# Reviewing a minibinder against SdhE

The target was the FAD assembly factor SdhE from Rickettsiales.

Target sequence: MNNKNRSNLIKRLLYQSCNRGCKETDLIIGNFAKQYLQNMDDQDLETFDAILQMNDADIYDWYTKKKDIPLEFMSQVMTRVMEFKPTPK

Starting binder sequence: SMSREEELVERLFEILRRLYELAEYKKGRYKIEGESTKPLRVAGRNFSAIQEKFSKDEEISKIFNEIREAYEKKDLERLEKLLDELEKIADSQ

A model of the two together, with the target as the first chain:
């Protein structure tokens, strides 16, 4: 992926992460994206994009461990999101 | 501390990362083919995407299906044995 397309993808992913319309996932996903997106390789960015396509209720149920994550959706990126503790400072 | 299930899932993705990287390396070595100049964008590295990448490899596909079944049933002993088998395949690549 060239630098312009990568930059545009990161901007879109960051916007989507911070503007989900659910306070809990905005906090978790938005702060995760602010901290990690710039350093992800292209494959991890695509994996993160797929995570953002999932609905907030499922993401939050997985984050709070109310439901198990189906294996088909698991990834190293998903694991890092689920372990992320938002500490904005 | 991580549960045994979480440790096995982390180990799974370490093995899958190696398989994925080896597959991309071999694709580049065989690739005096036309796709080498315009590589297809890969849809990420979650389990289903990696499983699809290996869909034509019958041995790996069978192991992936068994891993999914062991995970769903929480059969952690079987899951660990399947990871041992998958790791041997990755190491033999």
């Amino acid at each position: 992926m060239n630098n312009k397309n990568r930059s545009n993808l990161i901007k879109r992913l960051l916007y989507q992460s911070c503007n989900r319309g659910c306070k809990e996932t905005d906090l978790i996903i938005g702060n995760f994206a602010k901290q990690y997106l710039q350093n992800m390789d292209d494959q991890d960015l695509e994996t993160f994009d797929a995570i953002l396509q999932m609905n907030d209720a499922d993401i939050y149920d997985w984050y709070t461990k109310k439901k198990d994550i189906p294996l088909e959706f698991m990834s190293q990126v998903m694991t890092r999101v689920m372990e992320f503790k938002p500490t904005p400072k | 501390s991580m549960s045994r299930e979480e440790e096995l899932v982390e180990r799974l993705f370490e093995i899958l990362r190696r398989l994925y990287e080896l597959a991309e390396y071999k694709k580049g070595r065989y690739k005096i083919e036309g796709e080498s100049t315009k590589p297809l964008r890969v849809a990420g590295r979650n389990f289903s995407a990696i499983q699809e990448k290996f869909s034509k490899d019958e041995e790996i596909s069978k192991i992936f299906n068994e891993i999914r079944e062991a995970y769903e049933k929480k059969d952690l002993e079987r899951l660990e044995k399947l990871l041992d088998e998958l790791e041997k395949i990755a190491d033999s690549q």

Every structure and binding outcome here was computed, and nothing was measured.

## The contacts around target Glu72 and Gln43

The first mutant combined S48I, S61N and R68K. Binder Ser48 had hydrogen-bonded to the backbone of target Glu72, Arg68 had formed a salt bridge with that glutamate, and Ser61 had no regular partner. It ranked far lower than the start, which remained the working design. No reliable complex emerged; a branched isoleucine may have hindered the close approach of the backbones.

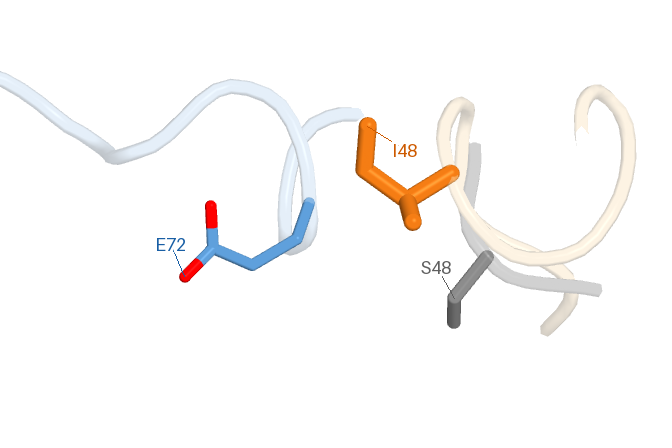
S48I beside target Glu72, with the old side chain gray, the new one orange and target residues blue. Each close-up shows one of several predicted models, with close polar atoms joined by dashes; a bond that most other predictions lack is treated as absent in the text.

Next came F13Y, R45D and R68M. Binder Phe13 had covered target Met74, Ser75 and Gln76, Arg45 had paired with target Asp41 and Asp44, and Arg68 with target Glu72. Predicted binding was far weaker, and the binder's placement became uncertain. An aspartate facing two others would probably be repelled, and methionine cannot form a salt bridge.

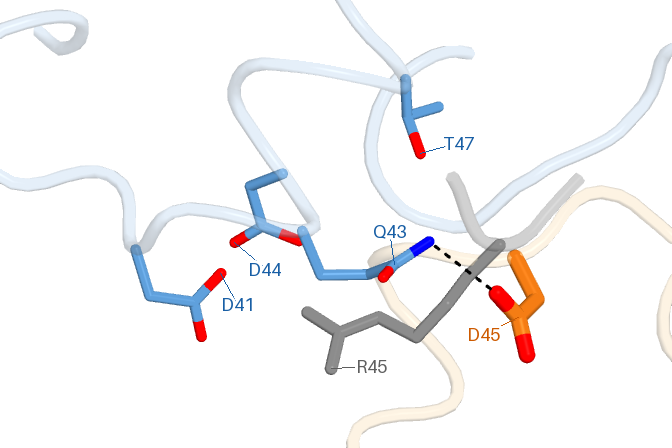
R45D with target Asp41, Gln43, Asp44 and Thr47.

V42I, R68M and Y71R changed the binder's valine against target Gln43, the arginine paired with target Glu72, and a tyrosine that leaned on target Leu71 and hydrogen-bonded to the backbone of target Ile69. The combination was computed to be strongly unfavorable. It gave no dependable model, though disturbing two polar links from helix 4 was a plausible cause.

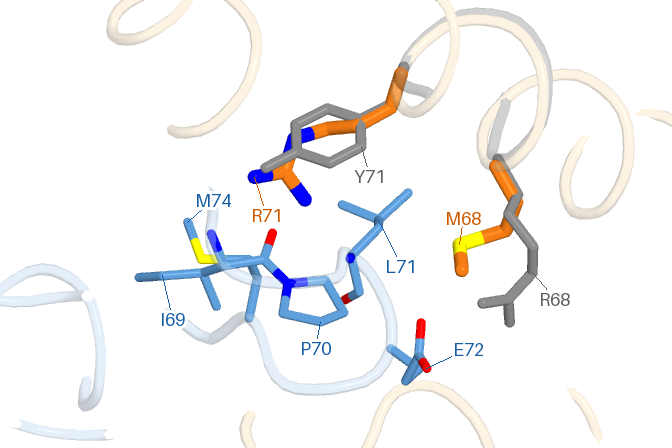
Y71R and R68M, overlaid on the earlier pose, near target Ile69, Leu71 and Glu72.

L12D and R41V replaced a helix 1 leucine that grazed target Leu71 and a helix 2 arginine bridged to target Glu46. Predicted affinity decreased sharply, with no convincing binding mode. Besides the loss of the bridge, a charge at a possibly buried position may have destabilized the binder.

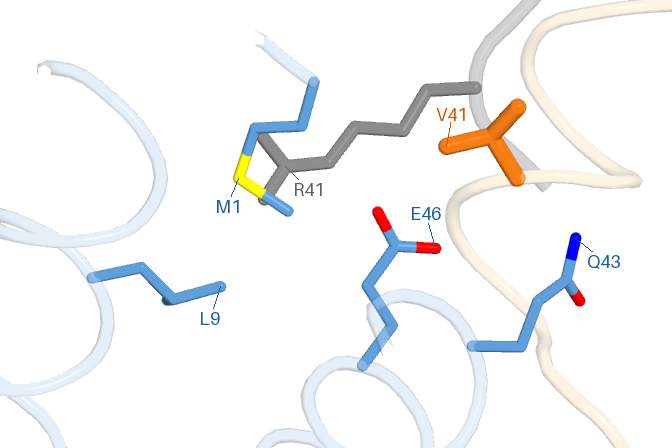
R41V near target Gln43 and Glu46.

## Helix 1 and the approach to helix 3

E10I in helix 1 and I50Y in helix 3 altered two binder residues without consistent target contacts. This mutant ranked far higher and became the working design. Binder Ile10 only brushed target Thr79 and Tyr50 found no partner, while Arg17 gained a salt bridge to target Asp44. Removing an acid near an acidic surface may have helped, but the contacts hardly explained so large a gain.

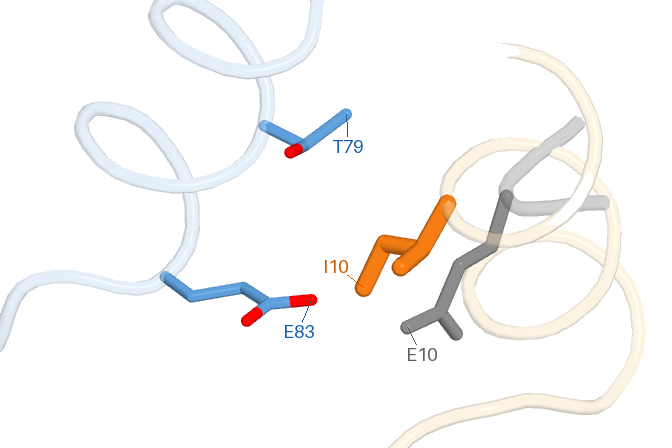
E10I near target Thr79 and Glu83.

R17Y, F47H and S48N followed. Binder Arg17 had paired with target Asp41 and Asp44, Phe47 had rested against target Leu71 and Glu72, and Ser48 had bonded to the latter's backbone. Predicted binding was much weaker, and the complex could not be modelled reliably. Losing both a complementary charge and a hydrophobic ring probably contributed.

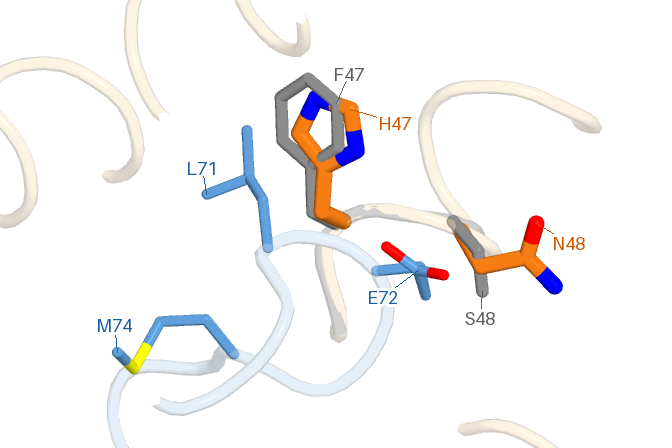
F47H and S48N with target Leu71, Glu72 and Met74.

V9L, R45G and R68K changed the binder's valine against target Met74, the loop arginine bridged to target Asp41 and Asp44, and the arginine paired with target Glu72. Predicted affinity increased, and all three were carried forward. Leu9 and Lys68 kept those partners, Lys68 also reached target Leu71, and Gly45 made only light contacts. Binder Ile10, Arg17 and Arg41 settled against target Thr79, Gln43 and Asp42, respectively. Arg45 may have been dispensable because Arg17 already served the same aspartates.

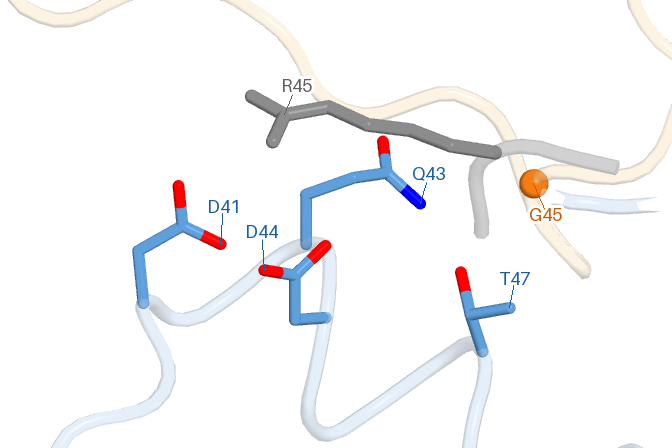
R45G with target Asp41, Gln43, Asp44 and Thr47.

## The target surface from Ile69 to Gln76

S48I and Y71L removed the binder hydroxyls bonded to the target backbone at Glu72 and Ile69. The pair ranked far lower than the working design. Ile48 still touched target Leu71 and Glu72, but even its main-chain hydrogen bond was gone, and the new leucine scarcely reached the target. A new bond from binder Asn46 to target Glu72 apparently could not compensate.

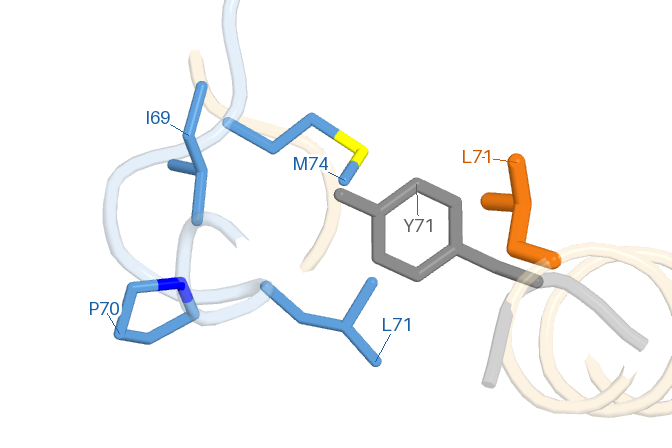
Binder Y71L with target Ile69, Pro70, Leu71 and Met74.

Another mutant joined Y71L to A43N and G44Y. Binder Tyr71 had held target Ile69 and Leu71, Ala43 had skimmed target Glu46, and the Gly44 backbone had bonded to target Thr47. It was computed to be highly unfavorable and gave no trustworthy pose. Both Y71L mutants thus pointed to a need for the ring, although neither isolated it.

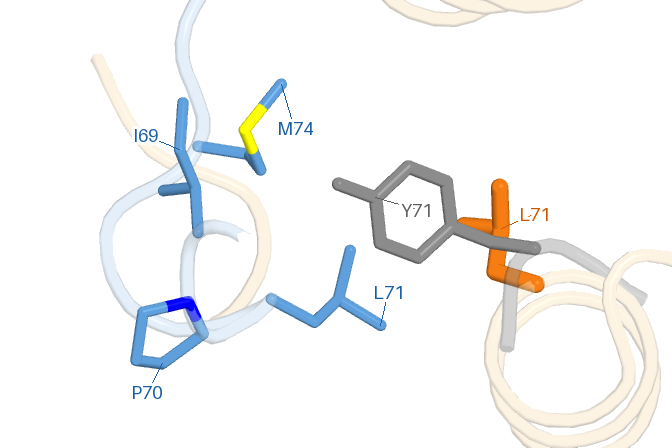
Binder Y71L beside target Ile69, Pro70, Leu71 and Met74.

I10M, F13Y and K74I replaced the binder's isoleucine against target Thr79, its ring over target Met74 through Gln76, and a lysine just reaching target Asp68. Predicted affinity decreased greatly, and no clear arrangement emerged. F13Y had now accompanied two steep declines, suggesting that its site might not accommodate a hydroxyl.

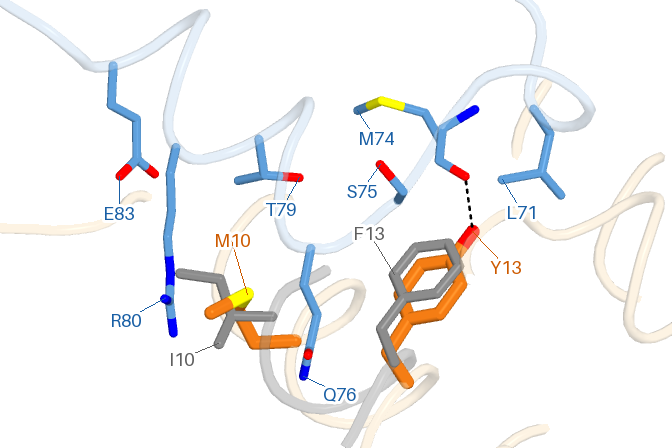
F13Y and I10M with target Met74, Ser75, Gln76 and Thr79.

## The binder's amino terminus and central loop

E6S, N46H and S48G came together. Binder Glu6 had touched target Thr79 while lying near the like charge of target Glu83, Asn46 had met target Phe73, and Ser48 had bonded to target Glu72. Predicted binding was stronger, making this the working design. Binder Ser6 and Ser3 now hydrogen-bonded to target Glu83, and Tyr50 to target Gln43. His46 made only glancing contacts, and binder Arg41 and Val42 lost links to target Asp42 and Gln43. Relief of charge repulsion probably helped, while Gly48, unlike isoleucine earlier, preserved the main-chain bond.

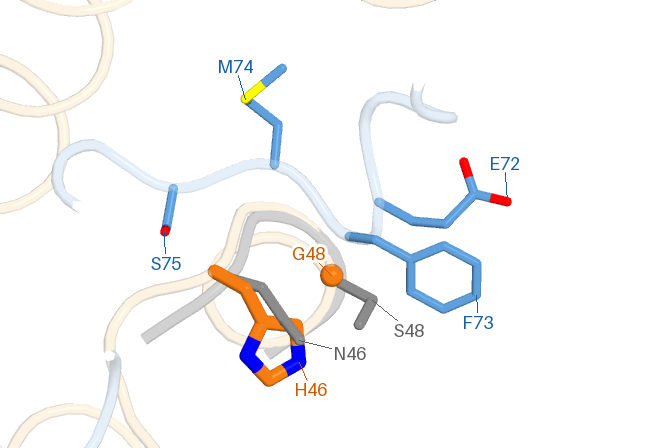
N46H and S48G along target Glu72, Phe73, Met74 and Ser75.

R41S and G44S changed a binder arginine by then only grazing target Gln43 and Glu46, and the glycine bonded to target Thr47. The ranking was essentially unchanged, and neither replacement was kept. Ser41 had no lasting contact, and Ser44 traded the hydrogen bond for faint touches, suggesting that this edge contributed little.

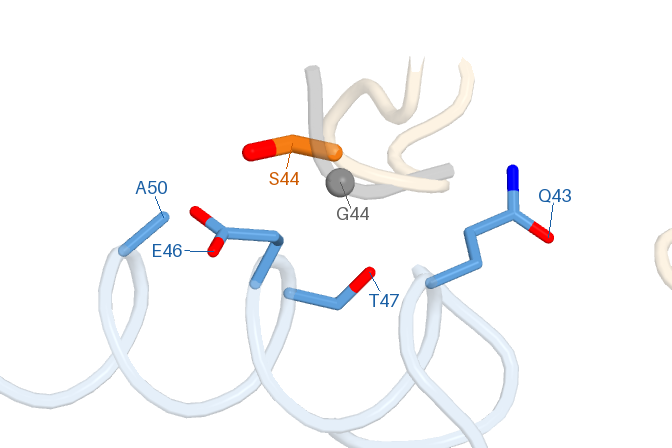
G44S near target Gln43, Glu46, Thr47 and Ala50.

S6E and I10E restored two original glutamates, alongside H46S. Binder Ser6 had bonded to target Glu83, Ile10 had nestled among target Gln76, Thr79 and Arg80, and His46 had skirted target Glu72 through Ser75. The mutant ranked lower. Glu6 again faced target Glu83, which lost its contacts with binder Met2 and Ser3; Glu10 merely brushed target Gln76, and Ser46 stayed peripheral. Repulsion and lost packing were the likely costs.

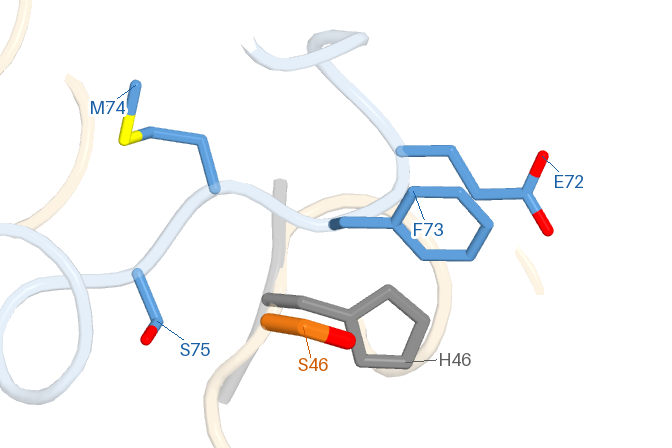
H46S along target Glu72, Phe73, Met74 and Ser75.

## The side chains facing target Leu71 to Arg80

E14G and F47I replaced a binder glutamate at the fringe of target Gln76 and the ring against target Leu71 and Glu72. The pair was computed to be unfavorable. Gly14 made no regular contact, while Ile47 retained the ring's partners and its backbone bond to target Met74. The contacts left the decline unexplained, though glycine may have loosened helix 1.

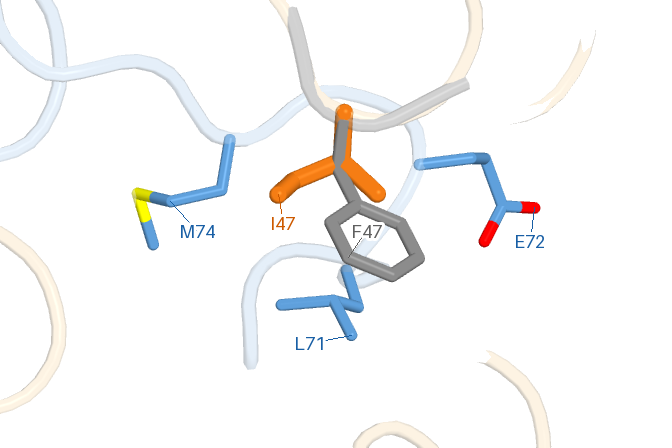
F47I with target Leu71, Glu72 and Met74.

F13L, F47V and K74Y altered the binder's rings on target Met74 through Gln76 and on target Leu71 and Glu72, plus the lysine near target Asp68. Predicted binding was far weaker. Leu13 lost target Met74, Val47 kept its predecessor's contacts, and Tyr74 had no partner. Binder Ser3, Ser6 and Ile10 also lost contacts, so the smaller residue at position 13 may have let helix 1 shift.

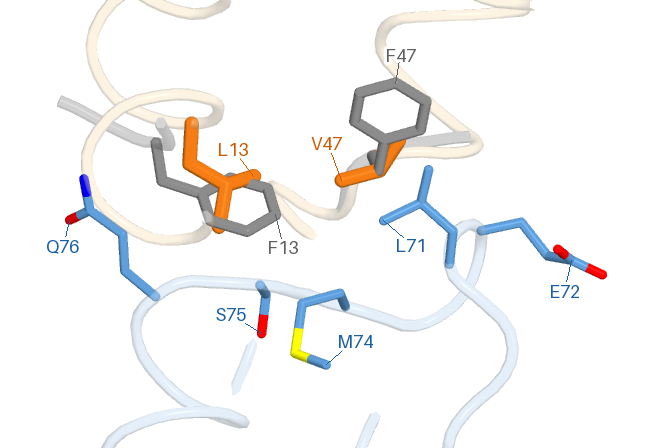
F47V and F13L with target Leu71, Glu72, Met74, Ser75 and Gln76.

I10E, G45E and Y71F changed the binder's isoleucine on target Gln76, Thr79 and Arg80, a glycine lightly touching target Gln43 and Thr47, and the tyrosine bonded to target Ile69. Predicted affinity decreased. Glu10 bonded to target Gln76 and bridged to target Arg80, and the Glu45 backbone bonded to target Thr47. However, Phe71 lacked the hydroxyl bond, and binder Arg17 and Tyr50 lost links to target Asp41 and Gln43. The new polar contacts seemingly did not repay those losses and the cost of removing water from charged groups.

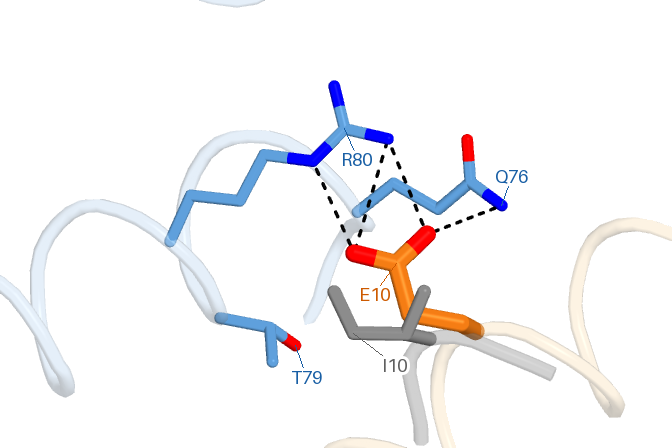
I10E with target Gln76, Thr79 and Arg80.

M2D, F13S and G44H replaced the binder's methionine against target Glu83, the ring across target Met74 through Gln76, and the glycine bonded to target Thr47. This mutant ranked far lower. Asp2 gained a salt bridge to target Lys65, but Ser13 reached only target Gln76 and His44 lost the backbone bond. As with F13L, binder Ser3 and Ile10 lost target Glu83 and Arg80, again suggesting that the ring positioned helix 1.

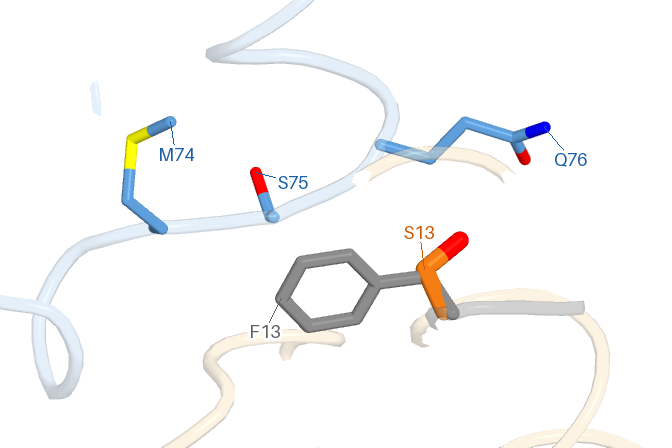
F13S with target Met74, Ser75 and Gln76.

## The interface as a whole

The best design overall carried E6S, V9L, E10I, R45G, N46H, S48G, I50Y and R68K. It ranked far higher than the start, with a confidently predicted interface.

Final sequence: SMSRESELLIRLFEILRRLYELAEYKKGRYKIEGESTKPLRVAGGHFGAYQEKFSKDEEISKIFNEIKEAYEKKDLERLEKLLDELEKIADSQ

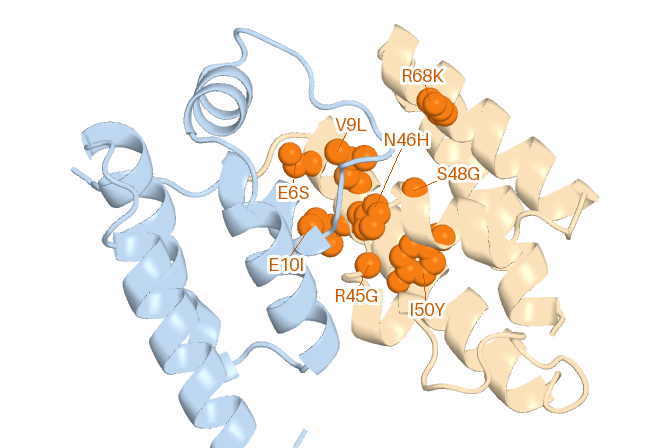
The final complex, with the target pale blue, the binder pale orange and side chains that differ from the start as orange spheres.

Because replacements always came in groups, preferences at single positions remain inferences. The predictions favor a hydrophobic center on the binder: Leu9 and Phe13 on target Met74, Ile10 against target Thr79, and Phe47 on target Leu71. They also favor hydrogen bonds to the target's backbone, from the binder's main chain at positions 47 and 48 to target Met74 and Glu72, and from the Tyr71 hydroxyl to target Ile69. A small residue at position 48 appears to suit that close approach.

Around this center, the predictions favor positive or neutral partners for the target's acids: binder Arg17 for Asp41 and Asp44, lysine or arginine at binder position 68 for Glu72, and binder Ser3 and Ser6 for Glu83. Binder positions 41 and 44 tolerated serine in the best design. The predictions argue against acids at binder positions 6, 10, 12 and 45, larger residues at 48, and replacing Phe13, Phe47 or Tyr71, even with close chemical relatives.